Scientist: A proline in one of the target's helices has binder side chains gathered around it from all three CDR loops. The target is an ABM domain-containing protein from Aeromonadaceae, and the binder is a nanobody.

The target sequence is: MIKVIIERHIAEGLEKAYQEKIRALMLQITDRPGFLKGDAYRDVHHPNHFYVISNWENIECWERWQSSPGRQQLLGELAPFMESDEKCTVLALKVSYEAQPAKYARPTQTYSY

The starting design is: QVQLQESGGGLVQAGGSLRLSCAASGSTSSIRGMGWYRQAPGKQRELVAHSISGFPPIYADSVKGRFTISRDNAKNTVYLQMNSLKPEDTAVYYCNAITVSSSNKPSYYWGQGTQVTVSS

Here is the predicted structure of the unmutated complex.
């Protein structure tokens, strides 16, 4: 399981239009092979900084989407709202912690060699 | 590179109308949007209206119903029809163009600005 973090800086005044556009586009990725979950966020202290955080079954599923014509079309639709290139960070799970007293679990460490 | 030339600014009485024009020249084939920002003395620049290809016109709340943006893509020109002008609309109005490269890289271009002054 992998987590992908996409950061986008949106041009001043275009934030609302970007949010409407990204909401529609996120509905289009729910059918992609290996897509598990996606959430859109706004930086609380920087109202023009936005994040899409998604979970994928594995890196191969993400890479197929990332290099696909569909993703290139999505980037073309979003580009007019962005003031710079997006920043993409791909993360592998290493360890998880849960809050007490709910389902407390001992941390499990995972390495990718 | 894109160059932008604004015209149509001036002095008008409150309740009056003006029409701004902005023509783009240079590498215009990659233009994906054109619009207007304004800056009043002592204030930050703000969006007035924007026309992005494939998207409905975008307006600041303060100008909705009074201002109308339109584009002539054949001439690479954007227009701003400003009706029911108020003294608070007094500002320098800047034309903006957004280009997107074949690799989906955005760039922003700005005109030199045109003064709009609304007297009471």
């Amino acid at each position: 399981m992998i987590k992908v973090i996409i950061e986008r800086h949106i041009a001043e005044g275009l934030e609302k239009a970007y949010q409407e556009k990204i909401r529609a586009l996120m509905l289009q990725i729910t059918d992609r092979p290996g897509f598990l979950k996606g959430d859109a966020y706004r930086d609380v202290h920087h109202p023009n900084h936005f994040y899409v955080i998604s979970n994928w079954e594995n890196i191969e599923c993400w890479e197929r989407w990332q290099s696909s014509p569909g993703r290139q079309q999505l980037l073309g639709e979003l580009a007019p709202f962005m003031e710079s290139d997006e920043k993409c960070t791909v993360l592998a799970l290493k360890v998880s912690y849960e809050a007490q007293p709910a389902k407390y679990a001992r941390p499990t460490q995972t390495y990718s060699y | 590179q894109v160059q932008l030339q604004e015209s149509g600014g001036g002095l008008v009485q409150a309740g009056g109308s003006l029409r701004l024009s902005c023509a783009a020249s240079g590498s215009t084939s990659s233009i994906r949007g054109m619009g207007w920002y304004r800056q009043a003395p002592g204030k930050q620049r703000e969006l007035v209206a924007h026309s992005i290809s494939g998207f409905p016109p975008i307006y600041a709340d303060s100008v909705k119903g009074r201002f109308t943006i339109s584009r002539d893509n054949a001439k690479n020109t954007v227009y701003l029809q400003m009706n029911s002008l108020k003294p608070e609309d007094t500002a320098v109005y800047y034309c903006n163009a957004i280009t997107v490269s074949s690799s989906n890289k955005p760039s922003y271009y700005w005109g030199q600005g045109t003064q709009v002054t609304v007297s009471s």

Colleague: That is the target's Pro80, numbering each chain sequentially rather than by an antibody scheme. The site joins the target's stretch from Gln72 to Asp85 with another from Ala11 to Lys21. Every structure and outcome here is a computed prediction, not a measurement.

Scientist: The first round is I52L, in CDR2. What happens?

Colleague: The binder's Ile52 rests against the target's Leu14, Pro80 and Phe81. The mutant ranks lower, so isoleucine stays. Leucine keeps Pro80 and Phe81 but misses Leu14, while the binder's Arg32 and Phe55 lose their packing on the target's Pro80 and Ala17, respectively. Moving the side chain's branch point seems to disturb the local fit.

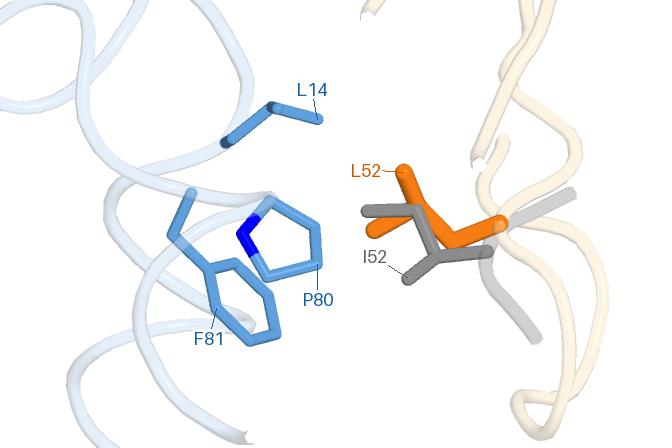
I52L beside the target's Leu14, Pro80 and Phe81, with the old side chain gray, the new one orange and target residues blue. These views use one predicted model apiece and draw its polar contacts as dashes; the text counts only contacts that most of the models share.

Scientist: What about R32G, in CDR1?

Colleague: The binder's Arg32 hydrogen-bonds to the backbone of the target's Gly76 and leans on its Pro80. Glycine ranks higher, giving the best design so far. It only grazes Pro80. Elsewhere, the binder's Tyr37 gains packing on the target's Glu12, and the binder's Ile58 leaves the target's Ala17. Perhaps holding a long, charged side chain here costs more than its contacts return.

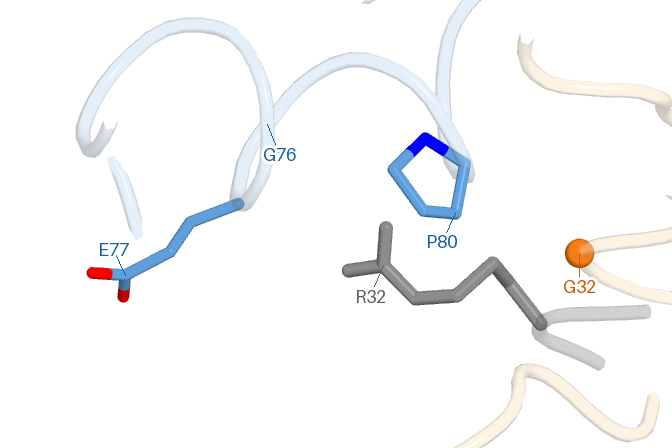
R32G with the target's Gly76, Glu77 and Pro80.

Scientist: With Gly32 carried forward, how does Y108G fare in CDR3?

Colleague: In this design, the binder's Tyr108 lies against the target's Ala11 and Glu83. The ranking hardly moves, and the mutation is not kept. Glycine has just a faint contact with Glu83, which suggests that the tyrosine ring brings little net benefit.

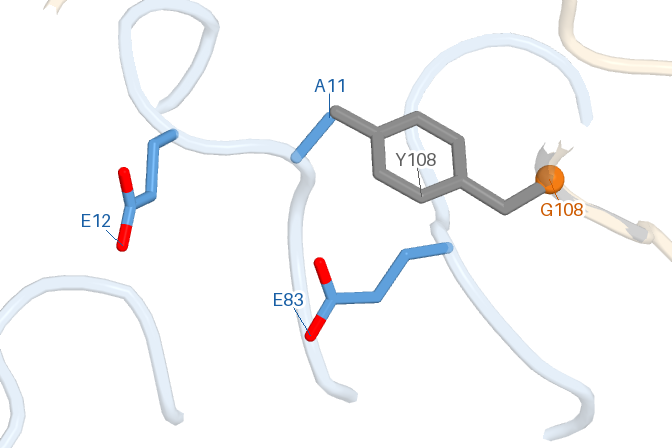
Y108G with the target's Ala11, Glu12 and Glu83.

Scientist: And Y108H, at the same position?

Colleague: It replaces that same tyrosine on the target's Ala11 and Glu83. Histidine is superior by the score and joins the best design so far. It stays against Glu83 and hydrogen-bonds to the backbone of the target's Met82, although the binder's Arg45 loses a salt bridge to the target's Glu12. Since simply removing the ring is neutral, the new backbone bond is the likely benefit.

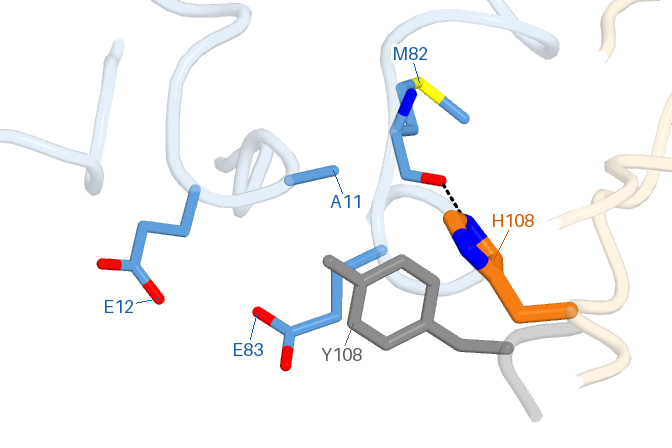
Y108H among the target's Ala11, Glu12, Met82 and Glu83.

Scientist: What does K105R do, also in CDR3?

Colleague: The binder's Lys105 lies along the target's Asp85 and forms a salt bridge with it. The two designs rank about level, so lysine remains. Arginine reproduces both interactions, and either positive side chain appears to suit this carboxylate.

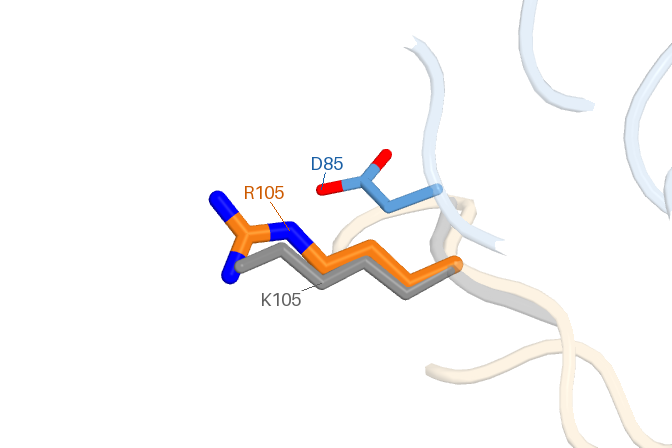
K105R next to the target's Asp85.

Scientist: How about the neighboring mutation, P106T?

Colleague: The binder's Pro106 nestles among the target's Ala79, Met82 and Ser84. Threonine ranks far lower and is dropped. It makes hydrogen bonds, one to the backbone of Ala79 and one from its own backbone to the target's Asp85, but the packing is gone. Those bonds probably cannot replace a ring that both fills the space and restricts the loop's shape.

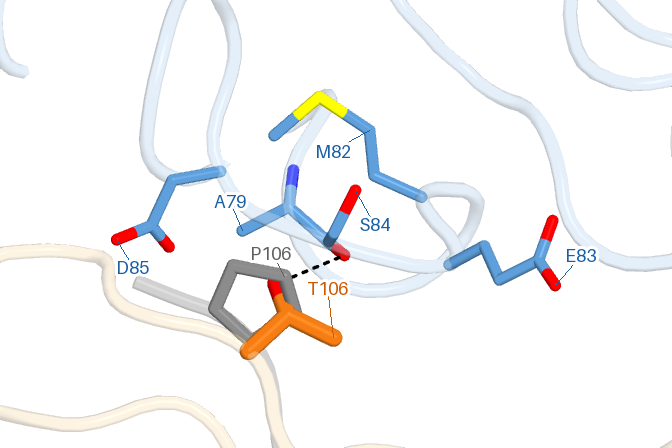
P106T with the target's Ala79, Met82, Glu83, Ser84 and Asp85.

Scientist: This round brings I52L again, now alongside the binder's Gly32 and His108. What is the result?

Colleague: Here the binder's Ile52 touches the target's Pro80 and Phe81. Leucine is inferior by the score, and isoleucine stays. Both contacts survive, but the binder's Phe55 once more loses the target's Ala17. The repeat suggests that leucine's shape unsettles its neighbor.

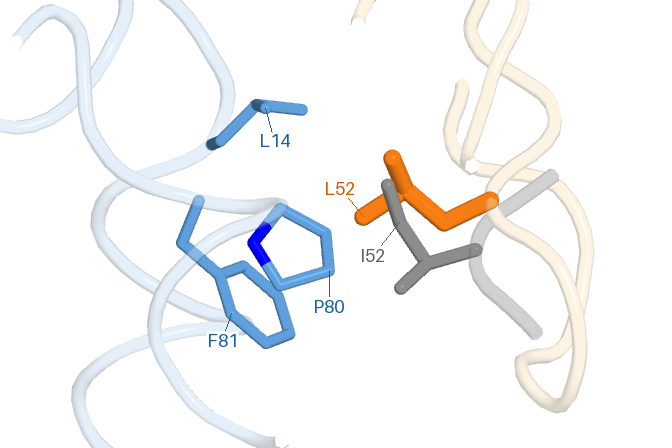
I52L in this background, with the target's Leu14, Pro80 and Phe81.

Scientist: And an aromatic residue there, I52Y?

Colleague: The starting point is again isoleucine against the target's Pro80 and Phe81. Tyrosine ranks far lower and is discarded. The complex cannot be placed reliably, so there are no new contacts to interpret. A large ring with a polar tip may simply not fit where even leucine is unfavorable.

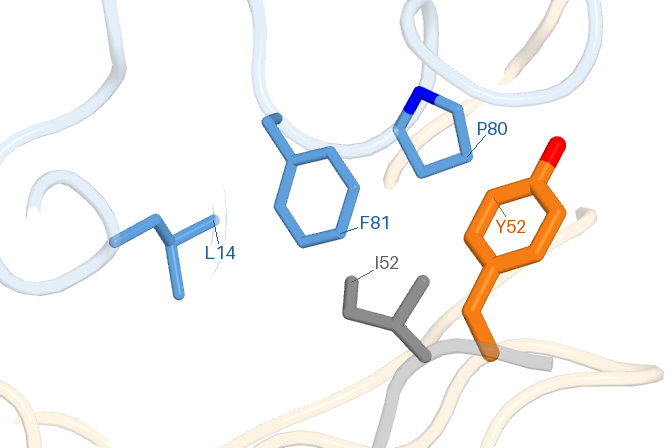
I52Y with the target's Leu14, Pro80 and Phe81.

Scientist: Further along CDR2, what comes of I58V?

Colleague: In the best design so far, the binder's Ile58 contacts the target's Leu14 and Ala17. The result is roughly a tie, and isoleucine is retained. Valine, one carbon shorter, reaches only Leu14, so this position's contact with Ala17 looks dispensable.

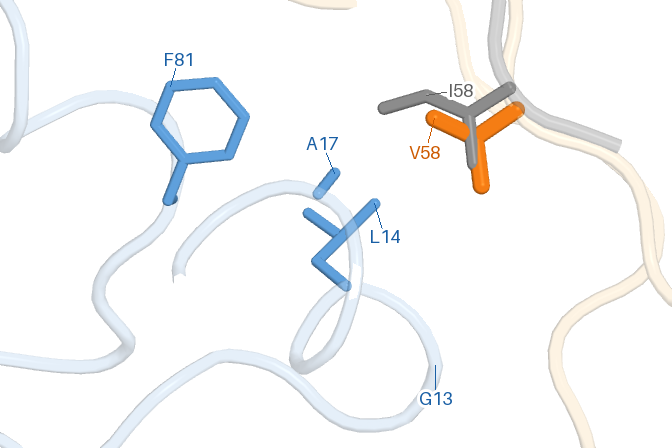
I58V near the target's Gly13, Leu14, Ala17 and Phe81.

Scientist: F55Y adds a hydroxyl in the same loop. How does it compare?

Colleague: The binder's Phe55 sets its ring against the target's Ala17 and Phe81. Tyrosine ranks about the same and is not adopted. It preserves both contacts and adds a hydrogen bond to the target's Glu20. That bond may only repay the cost of taking water away from the two polar groups.

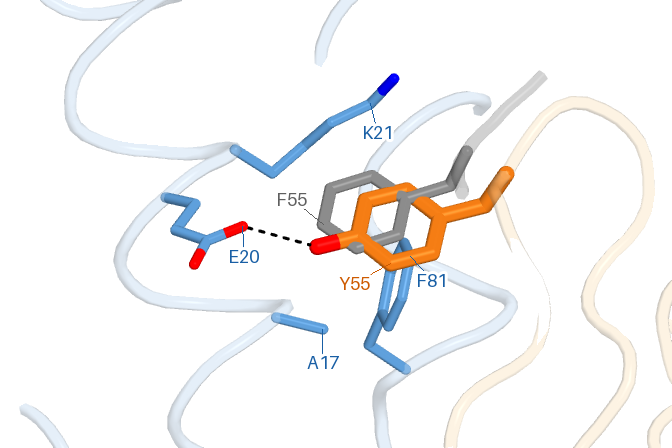
F55Y with the target's Ala17, Glu20, Lys21 and Phe81.

Scientist: Back in CDR3, what about N104K?

Colleague: The binder's Asn104 hydrogen-bonds to both the backbone and the side chain of the target's Gln72, and touches Leu75 and Gly76 on that helix. The ranking is essentially unchanged, so asparagine stays. Lysine keeps the packing without either bond, which suggests that the bonds add little overall.

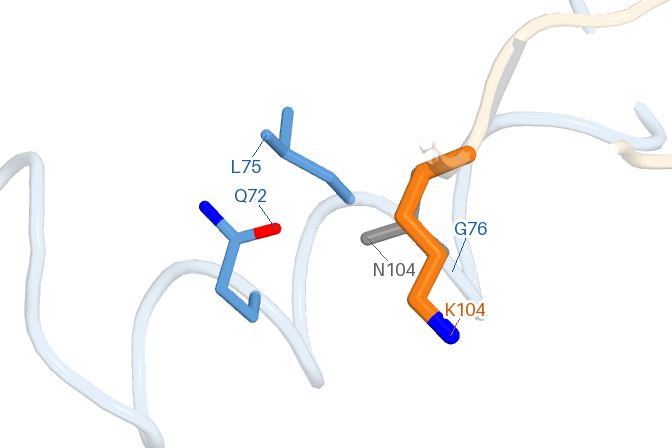
N104K beside the target's Gln72, Leu75 and Gly76.

Scientist: What happens with I98V, near the start of CDR3?

Colleague: The binder's Ile98 presses on the target's Pro80. With valine the design ranks higher and becomes the best design so far. Valine touches the same proline, so the contacts alone do not explain the gain. The smaller branched side chain may fit with less crowding.

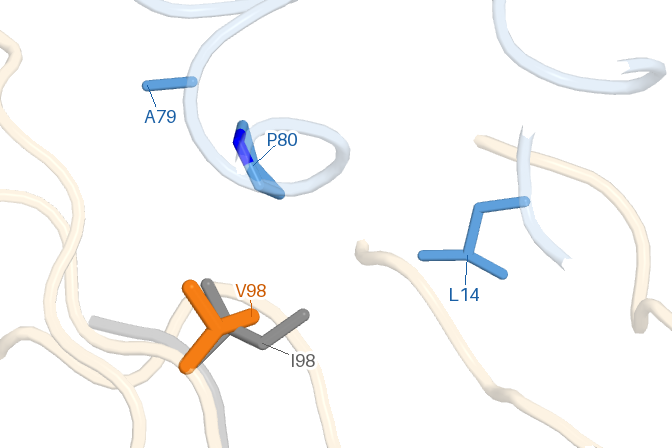
I98V with the target's Leu14, Ala79 and Pro80.

Scientist: From that design, where does V98M lead?

Colleague: The binder's Val98 has the target's Pro80 as its partner. Methionine is far inferior by the score, and valine remains. It too contacts Pro80, so the reason has to be inferred. Valine ahead of both isoleucine and the longer methionine is consistent with a tight space that favors a short side chain.

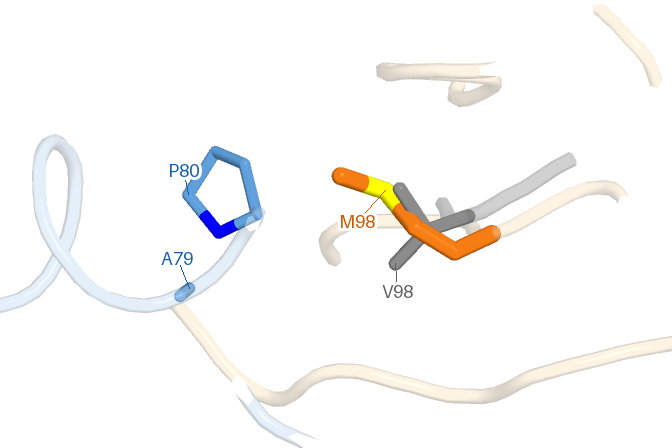
V98M against the target's Ala79 and Pro80.

Scientist: How does N104L turn out?

Colleague: At this point, the binder's Asn104 bonds to the backbone of the target's Gln72 and rests on its Leu75 and Gly76. Neither version clearly outranks the other, and asparagine is kept. Leucine lies against Gln72 and Leu75 without the hydrogen bond. With amide, charged and nonpolar side chains faring alike, this position seems permissive.

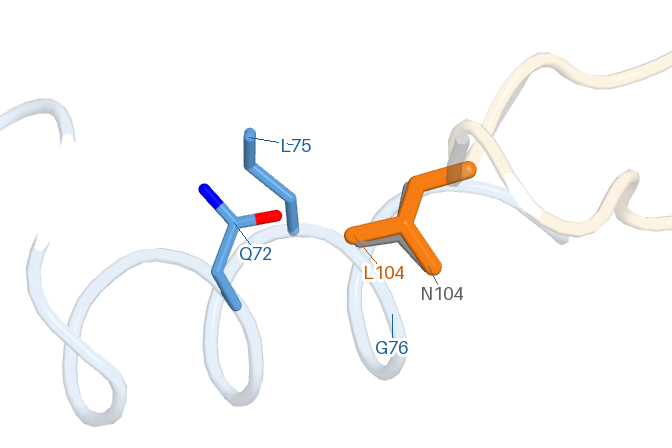
N104L with the target's Gln72, Leu75 and Gly76.

Scientist: And K105P?

Colleague: The binder's Lys105 still has its packing and salt bridge with the target's Asp85. This mutation ranks far lower and is set aside. Proline touches Asp85 but cannot pair with its charge. The binder's Asn104 also loses its hold on the target's Gln72, Leu75 and Gly76, though the binder's Ile52 gains the target's Leu14. Proline probably reshapes the loop, and that effect cannot be separated here from the loss of charge.

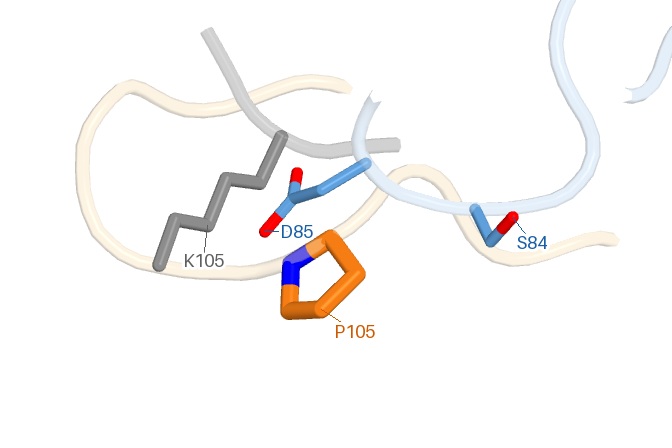
K105P near the target's Ser84 and Asp85.

Scientist: In CDR1, what does G32Q do?

Colleague: The binder's Gly32 just brushes the target's Pro80. Glutamine ranks about equally, so glycine stays. The new side chain makes fuller contact with Pro80 to no clear advantage. The earlier gain therefore seems to come from removing arginine more than from any special need for glycine.

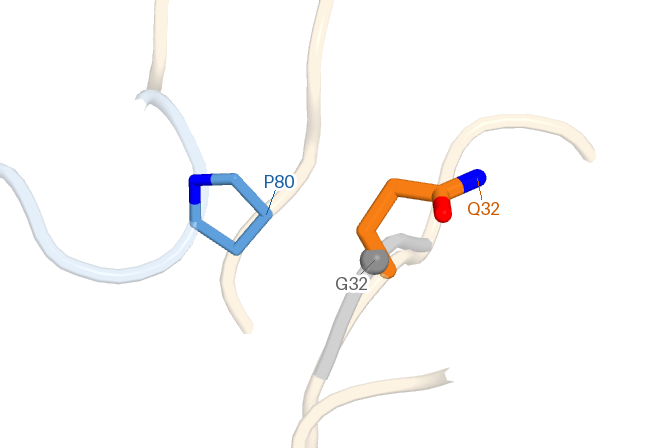
G32Q beside the target's Pro80.

Scientist: Which design is best overall?

Colleague: The one carrying R32G, I98V and Y108H. It ranks far higher than the start, and its interface is predicted with confidence, though whether it really binds is unknown.

Its sequence is: QVQLQESGGGLVQAGGSLRLSCAASGSTSSIGGMGWYRQAPGKQRELVAHSISGFPPIYADSVKGRFTISRDNAKNTVYLQMNSLKPEDTAVYYCNAVTVSSSNKPSHYWGQGTQVTVSS

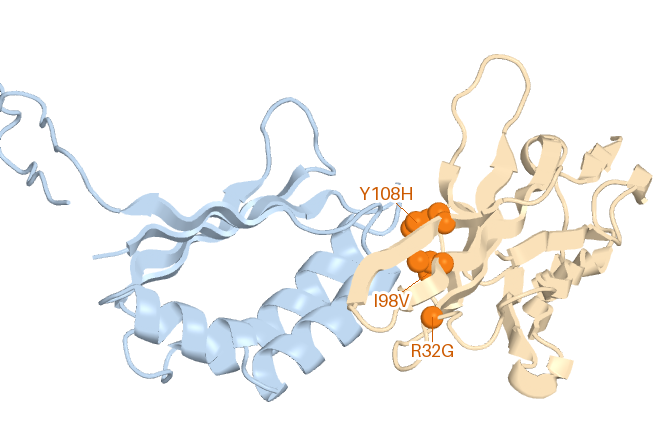
The whole final complex, with the target pale blue, the binder pale orange and the side chains that differ from the start as orange spheres.

Scientist: So what does this target want from a binder?

Colleague: The predictions favor compact, branched nonpolar side chains around the target's Pro80 and Phe81, with isoleucine at binder position 52 and valine at 98. The binder's Val100 also covers Pro80, and an aromatic ring at 55 spans the target's Ala17 and Phe81. The binder's Leu47, His50 and Ile58 meet the target's Leu14, while its framework Tyr37 bonds to the backbone of the target's Glu12. Binder positions 37, 47, 50 and 100 are never varied, so their preferences remain open.

Along the target's loop from Met82 to Asp85, the favored binder has lysine or arginine at 105, proline at 106, and histidine at 108 to reach the target's backbone. There is more freedom at binder positions 58 and 104, and glycine or glutamine serves at 32. The predictions argue against arginine at 32, leucine or tyrosine at 52, methionine at 98, proline at 105 and threonine at 106. An extra hydrogen bond does not reliably improve predicted binding, and close nonpolar fit and the shape of CDR3 appear to matter more.